User: The target is a RidA family protein.

Target sequence: MSGVRQISSGSSFEALAGYSRAVVDGDWIHVSGTTGFDYLDMSIVDDAVQQTHQCFSNISAALAQADASLDDVVRVRYLLSDASLFAQVAPIFGHYFARARPAATAMVVGLIDPRMKIEIEVTARRGASSGA

Starting binder sequence: MDFEELAEILREEYGEDASYFGNEETGIETVFVREEEDTDDGYYIRHIVLVRNKDDPDNVRVYTVEGRRRR

Here is the predicted structure of the unmutated complex.
Amino acid sequence: MSGVRQISSGSSFEALAGYSRAVVDGDWIHVSGTTGFDYLDMSIVDDAVQQTHQCFSNISAALAQADASLDDVVRVRYLLSDASLFAQVAPIFGHYFARARPAATAMVVGLIDPRMKIEIEVTARRGASSGA
Amino acid sequence: MDFEELAEILREEYGEDASYFGNEETGIETVFVREEEDTDDGYYIRHIVLVRNKDDPDNVRVYTVEGRRRR
Repeated sequence: MSGVRQISSGSSFEALAGYSRAVVDGDWIHVSGTTGFDYLDMSIVDDAVQQTHQCFSNISAALAQADASLDDVVRVRYLLSDASLFAQVAPIFGHYFARARPAATAMVVGLIDPRMKIEIEVTARRGASSGA
Repeated sequence: MDFEELAEILREEYGEDASYFGNEETGIETVFVREEEDTDDGYYIRHIVLVRNKDDPDNVRVYTVEGRRRR
């Protein structure tokens, strides 16, 4: 019997690469790197600001399936395709994480699809926001 | 419609959960609102985001990002 639960977003990449949108291990929720794709139809817009909002929408949907929210996020990693994007998107990070204020890393890396401008990875702990 | 003025109006109801950001380099401006609503089995968190470029002010895009925590 597995001690963890897998969460799917319906993305074809999950089946292809053998990963889950998120893994729930007790109160801990490990969300895979999440992109600006709309995973229902695999479309992605060209704009970094819009991709960032889509990332947070996808993450929030995954967390909700584990009875958690963005307020429960304790660790975040931002993967940007170019350093010039940070000024455009950092205020968005501040909005979504105004309550949670997670430990954060931001870095510039090559992303798997050249259309991707940002990928976001989070770890949440169910109940983290209630201690605040 | 002036986004900065809209955010000031929204701050009357939402306080610090409403804000404005304008990026002068790109021309992109954003109004953010966070709201919460209690439900029978938890509460519902909604982020409402309006985005436009100042050069195309009639083209407003709206994002709603929703989450839910169970009690």

All structures and binding effects here come from computation, not measurement.

Is T30S in the binder good or bad for binding?

Expert: Neither, the predictions suggest. Thr30, on the binder's second strand, has no lasting contact, and the smaller serine only grazes the target's Val49. The starting design stays.

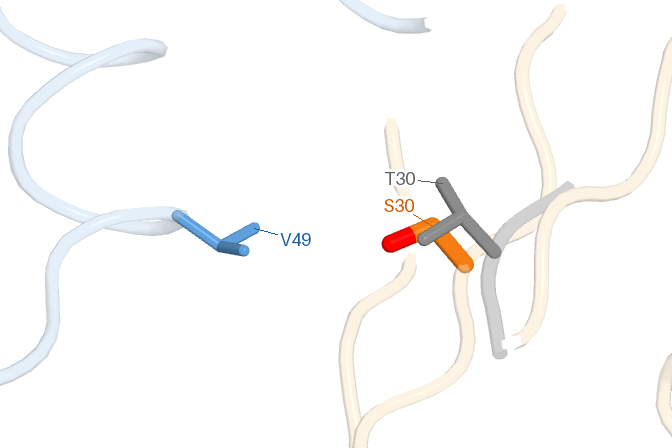
T30S near the target's Val49, with the old side chain gray, the new one orange and target residues blue. The close-ups each come from a single predicted structure, whose polar contacts are dashed; the text counts only contacts that most of the models share.

User: With Y43H, is binding tightened or loosened?

Expert: Seemingly neither, as modelled. Neither ring at this third-strand position holds steady contact with the target, which probably explains the indifference. Tyr43 stays.

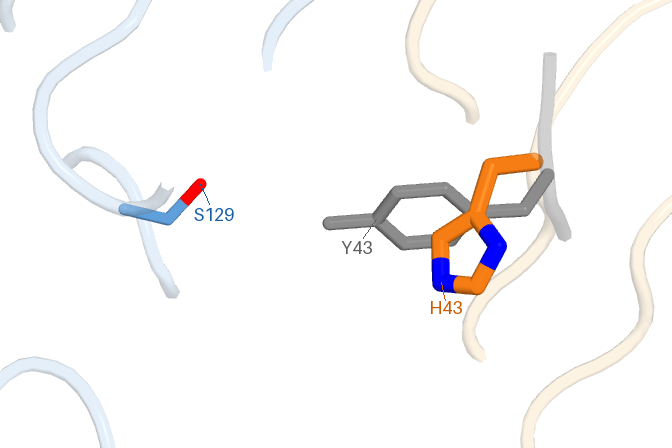
Y43H with the target's Ser129.

User: Does V65Q disrupt the binder's association with the target?

Expert: Yes, association is predicted to weaken. Val65, on the fourth strand, rests against the target's helical Phe56, Ser57 and Tyr96. With glutamine, the binder cannot be placed reliably. A polar amide probably suits this largely aromatic patch poorly, and valine stays.

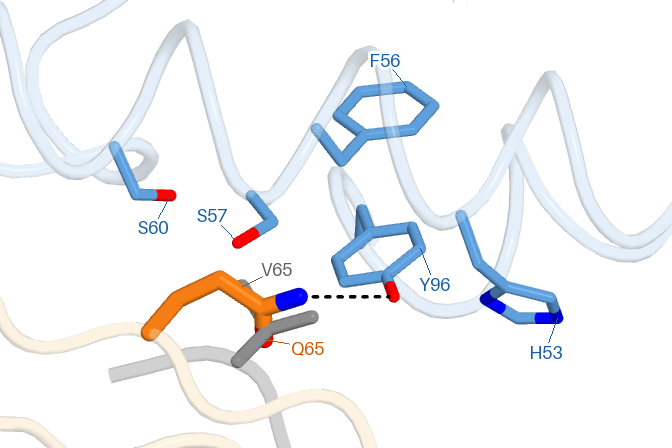
V65Q among the target's His53, Phe56, Ser57, Ser60 and Tyr96.

User: Is R70H good or bad for binding?

Expert: The predicted effect is about neutral. Arg70, in the binder's tail, forms a salt bridge with the target's Asp67. Histidine gives that up but touches both Asp67 and Arg126, perhaps compensating. It is not adopted.

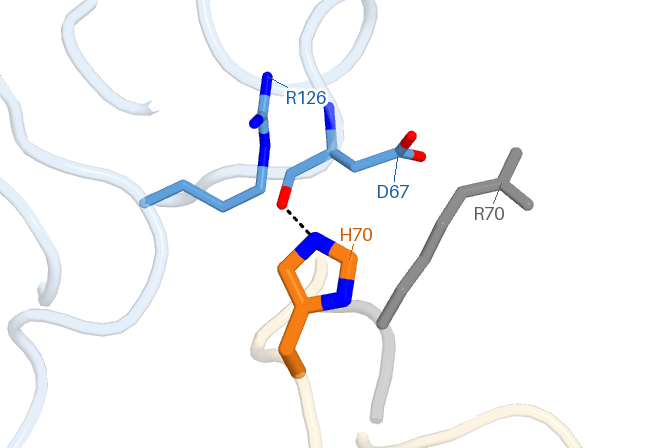
R70H by the target's Asp67 and Arg126, with the old binder overlaid on the new pose.

User: Does T26S+V65L tighten or loosen binding?

Expert: It tightens predicted binding, making this the best design so far. Leu65 keeps valine's contacts and also reaches the target's Ser60, while loop residue 26 nearly lets go of the target's Gln88. Elsewhere, the binder's Val51 gains the target's His53, and the binder's His47 loses the target's His95. The longer hydrophobic side chain may fill its patch better, but neither replacement can be credited alone.

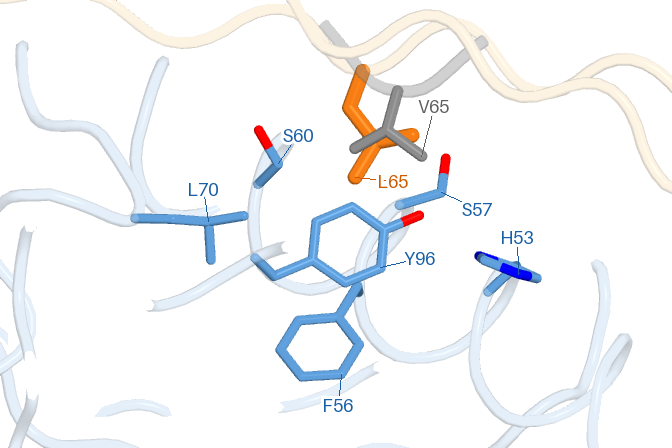
V65L among the target's Phe56, Ser57, Ser60 and Tyr96.

User: Does adding E66P disrupt the association?

Expert: No, association is predicted to improve, and the proline is carried forward. Glu66, just past the fourth strand, makes a backbone hydrogen bond to the target's Ser60. Proline instead lies against Ser60, Ala61 and Ala64. Its nonpolar ring plausibly suits these small helical residues, and it may also stiffen the binder's loop.

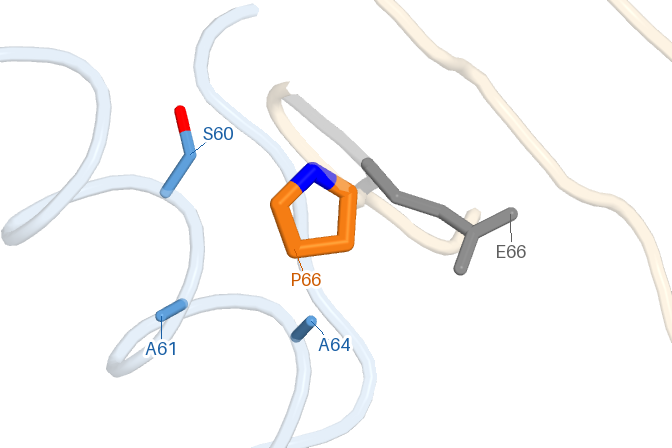
E66P against the target's Ser60, Ala61 and Ala64.

User: Is D17Q+G67S good or bad for binding?

Expert: Very bad, by prediction, so both are dropped. Of these binder loop residues, Asp17 forms a salt bridge with the target's Arg99, and Gly67 skims the target's Ala64, Ala68 and Ser69. No dependable arrangement emerges afterward. Losing the charge could be responsible, as could adding a side chain where glycine lets the backbone turn freely.

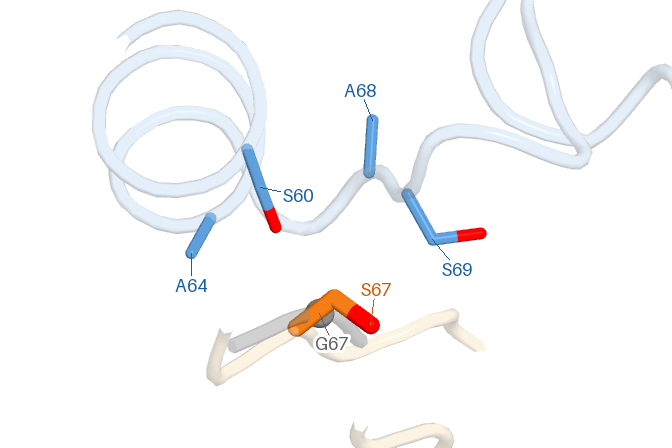
G67S near the target's Ser60, Ala64, Ala68 and Ser69.

User: With R68Y, is binding tightened or loosened?

Expert: Greatly loosened, in the model, so arginine stays. In the binder's tail, Arg68 forms a salt bridge with the target's Asp67 and backbone hydrogen bonds with Ala68 and Ser69. Tyrosine keeps the backbone bonds but loses the charge pairing. The binder's Ile45 and Arg70 also lose the target's Ser69 and Asp27, respectively, suggesting that the ring unsettles the surrounding fit.

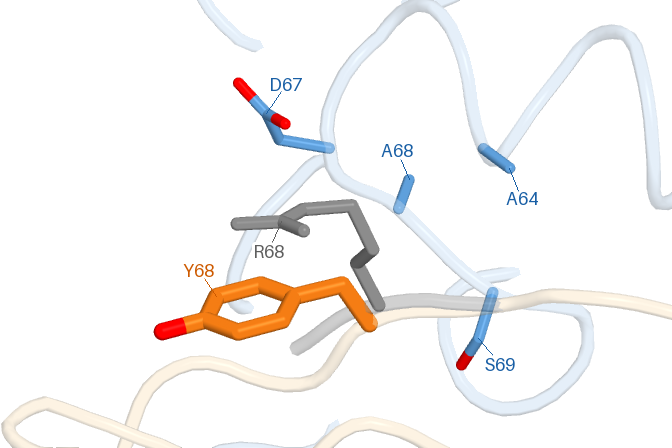
R68Y beside the target's Ala64, Asp67, Ala68 and Ser69.

User: Does I28T+F32L disrupt the association?

Expert: No, it is computed to promote association, and this becomes the best design so far. Both positions are on the second strand. Thr28 keeps isoleucine's contacts with the target's Asp47 and Val49, and its hydroxyl allows a new hydrogen bond to Asp47. Leu32 meets the target's His95 and Tyr96, as phenylalanine does. The binder's Thr30 also gains a hydrogen bond to the target's His53. These bonds may explain the gain, though the replacements' shares are unknown.

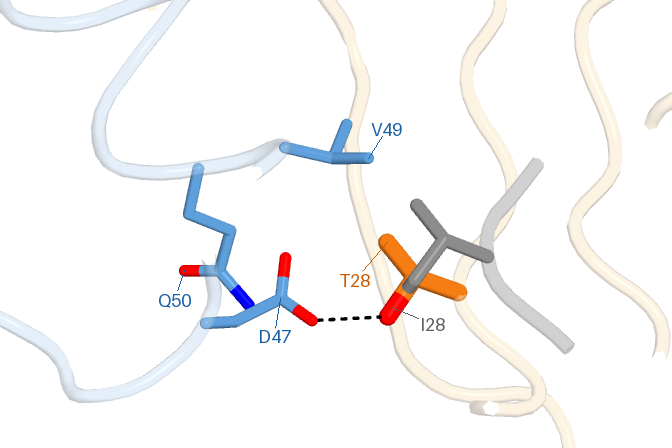
I28T by the target's Asp47, Val49 and Gln50.

User: Is L32F+R70M good or bad for binding?

Expert: Predicted binding is far worse, and neither is kept. Met70 still touches the target's Arg126 but loses arginine's salt bridge to Asp27. Phe32 retains the target's His95 and Tyr96, yet the hydrogen bond from binder Thr30 to target His53 disappears. Since histidine is tolerated at 70 in the starting design, the bulkier Phe32 may share the blame.

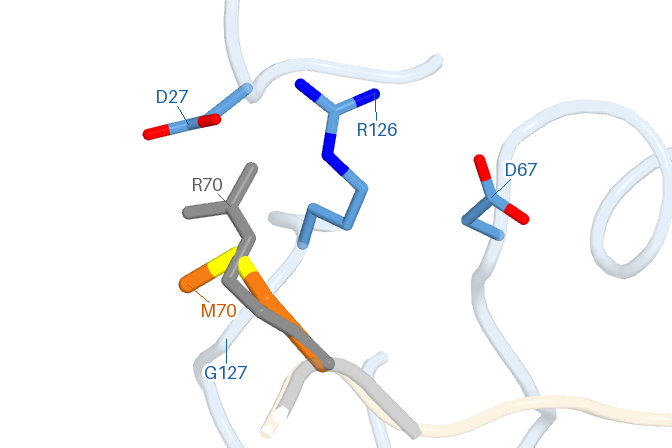
R70M near the target's Asp27, Asp67 and Arg126.

User: Does Y63D+R68Y tighten or loosen binding?

Expert: It is expected to loosen it sharply, so both are rejected. Tyr63, on the fourth strand, hydrogen-bonds to the backbone of the target's Gln50 and covers His53 and Gln54. The short aspartate trades all that for a hydrogen bond to Ser57. Tyr68 loses the backbone bonds to the target's Ala68 and Ser69. Arg68 has no salt bridge in the best design so far, so tyrosine's drawback may go beyond charge. R68Y is already harmful alone, leaving the cost of Y63D uncertain.

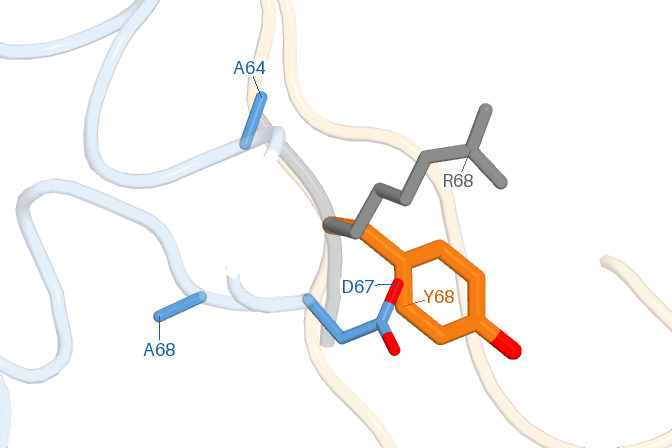
R68Y beside the target's Ala64, Asp67 and Ala68.

User: Does R34E+V51L disrupt the association?

Expert: Yes, severely, according to the prediction, and no trustworthy complex emerges. Arg34, on the second strand, pairs with the target's Asp71, despite lying near the like-charged Arg99. Val51, on the third, sits against the target's Gln50 and His53. Glutamate may repel Asp71, or leucine may crowd the helix. Neither is kept.

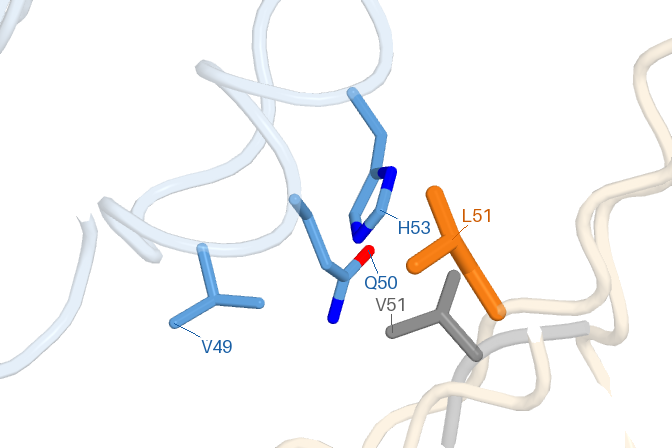
V51L near the target's Val49, Gln50 and His53.

User: Is N23S good or bad for binding?

Expert: Neither good nor bad, as computed. At this first-strand position, asparagine and serine both touch and hydrogen-bond to the target's Gln88, so either small polar side chain seems adequate. New polar contacts elsewhere bring no clear benefit, and Asn23 stays.

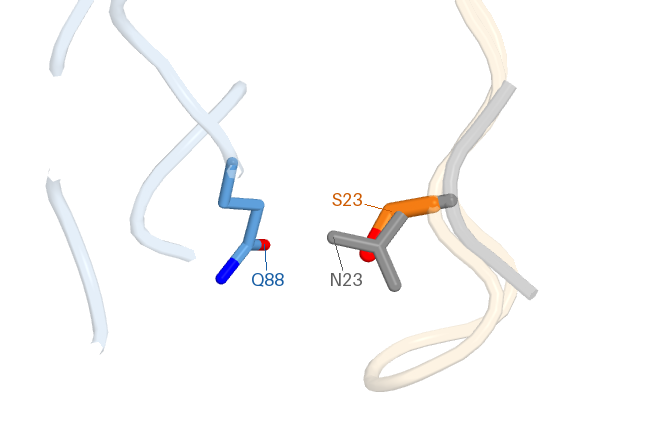
N23S beside the target's Gln88.

User: With Y63F+L65V, is binding tightened or loosened?

Expert: Much loosened, going by the model, so both are discarded. Lacking the hydroxyl, Phe63 keeps the target's His53 but loses Gln54 and the hydrogen bond to Gln50. The shorter Val65 keeps the target's Ser57 and Tyr96 but misses Phe56 and Ser60. Both thin the contact along this helix, and either could be costly.

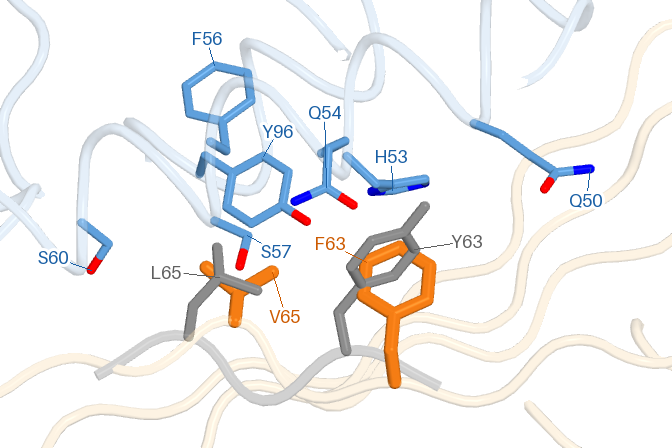
Y63F+L65V along the target's Gln50, His53, Gln54, Phe56, Ser57, Ser60 and Tyr96.

User: Does S19W+E36S disrupt the association?

Expert: Yes, weaker association is predicted, and neither is adopted. Ser19, on the first strand, hydrogen-bonds to the target's His95. Tryptophan instead spreads over Pro91, Ile92 and His95, while the binder's Phe21 loses its contact with His95, so the large ring may compete with its neighbor. On the second strand, E36S removes only a faint contact with the target's Arg99, though the lost charge could matter too.

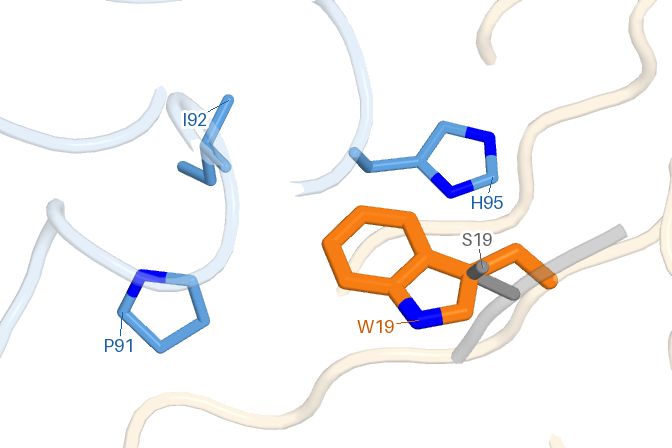
S19W over the target's Pro91, Ile92 and His95.

User: Is F21Q+R69H good or bad for binding?

Expert: Bad, the predictions say, so both are left out. Phe21, on the first strand, covers the target's Pro91, Ile92 and His95. Glutamine keeps only Pro91, hydrogen-bonding to its backbone. In the tail, His69 exchanges arginine's salt bridge with the target's Asp71 for hydrogen bonds to Ser69 and Asp72. The new bonds apparently fail to repay the lost hydrophobic contact, the lost charge pairing, or both.

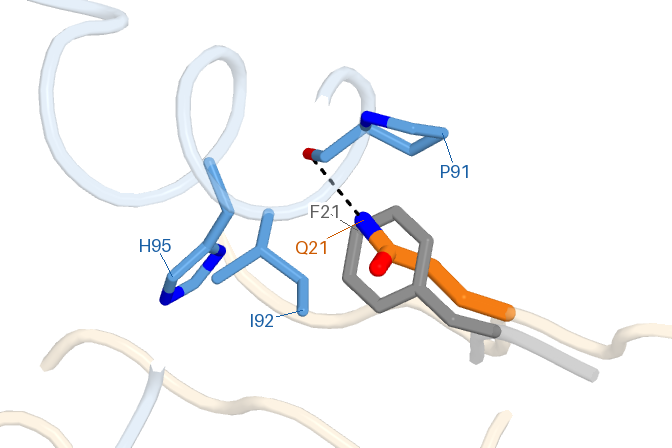
F21Q by the target's Pro91, Ile92 and His95.

User: Does T28I+L65V tighten or loosen binding?

Expert: Modelled binding is far looser, with no reliable placement, so neither is kept. Isoleucine lacks the hydroxyl to bond with the target's Asp47, and valine has less reach across the target's Phe56 patch. Both are starting residues, so their former contacts don't explain so large a loss.

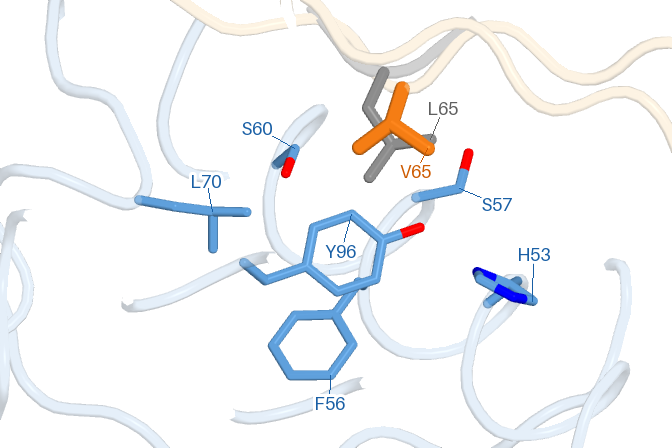
L65V among the target's Phe56, Ser57, Ser60 and Tyr96.

User: Which design is best overall?

Expert: The one carrying T26S+I28T+F32L+V65L+E66P. It is predicted to bind far better than the start, with a confidently modelled interface.

Final binder sequence: MDFEELAEILREEYGEDASYFGNEESGTETVLVREEEDTDDGYYIRHIVLVRNKDDPDNVRVYTLPGRRRR

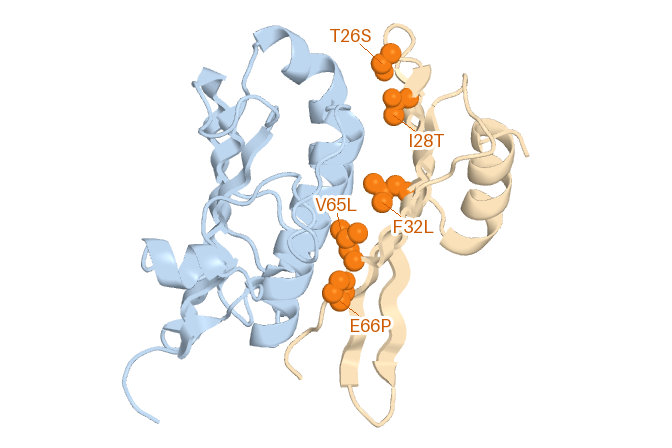
The final complex, with the target pale blue, the binder pale orange and side chains that differ from the start as orange spheres.

User: What does this target want from a binder?

Expert: The predictions favor nonpolar side chains against the target's helices: binder Leu65 at Phe56 and Tyr96, Pro66 at Ser60, Ala61 and Ala64, Leu32 at His95 and Tyr96, and Phe21 over Pro91 and Ile92. They also favor hydrogen bonds from binder Thr28 to target Asp47, Thr30 to His53, Tyr63 to Gln50, Ser19 to His95, and a small polar residue at 23 to Gln88.

Charges are best kept complementary, with binder Asp17 facing the target's Arg99, and binder arginines 34, 68, 69 and 70 along the target's acidic Asp27, Asp67 and Asp71.

The clearest things to avoid are glutamine at binder position 65 and tyrosine at 68. On the less certain evidence of paired replacements, the predictions also discourage returning to valine at 65, reversing the charge at 34, losing tyrosine at 63, and adding bulk at 19, 32, 51 or 67.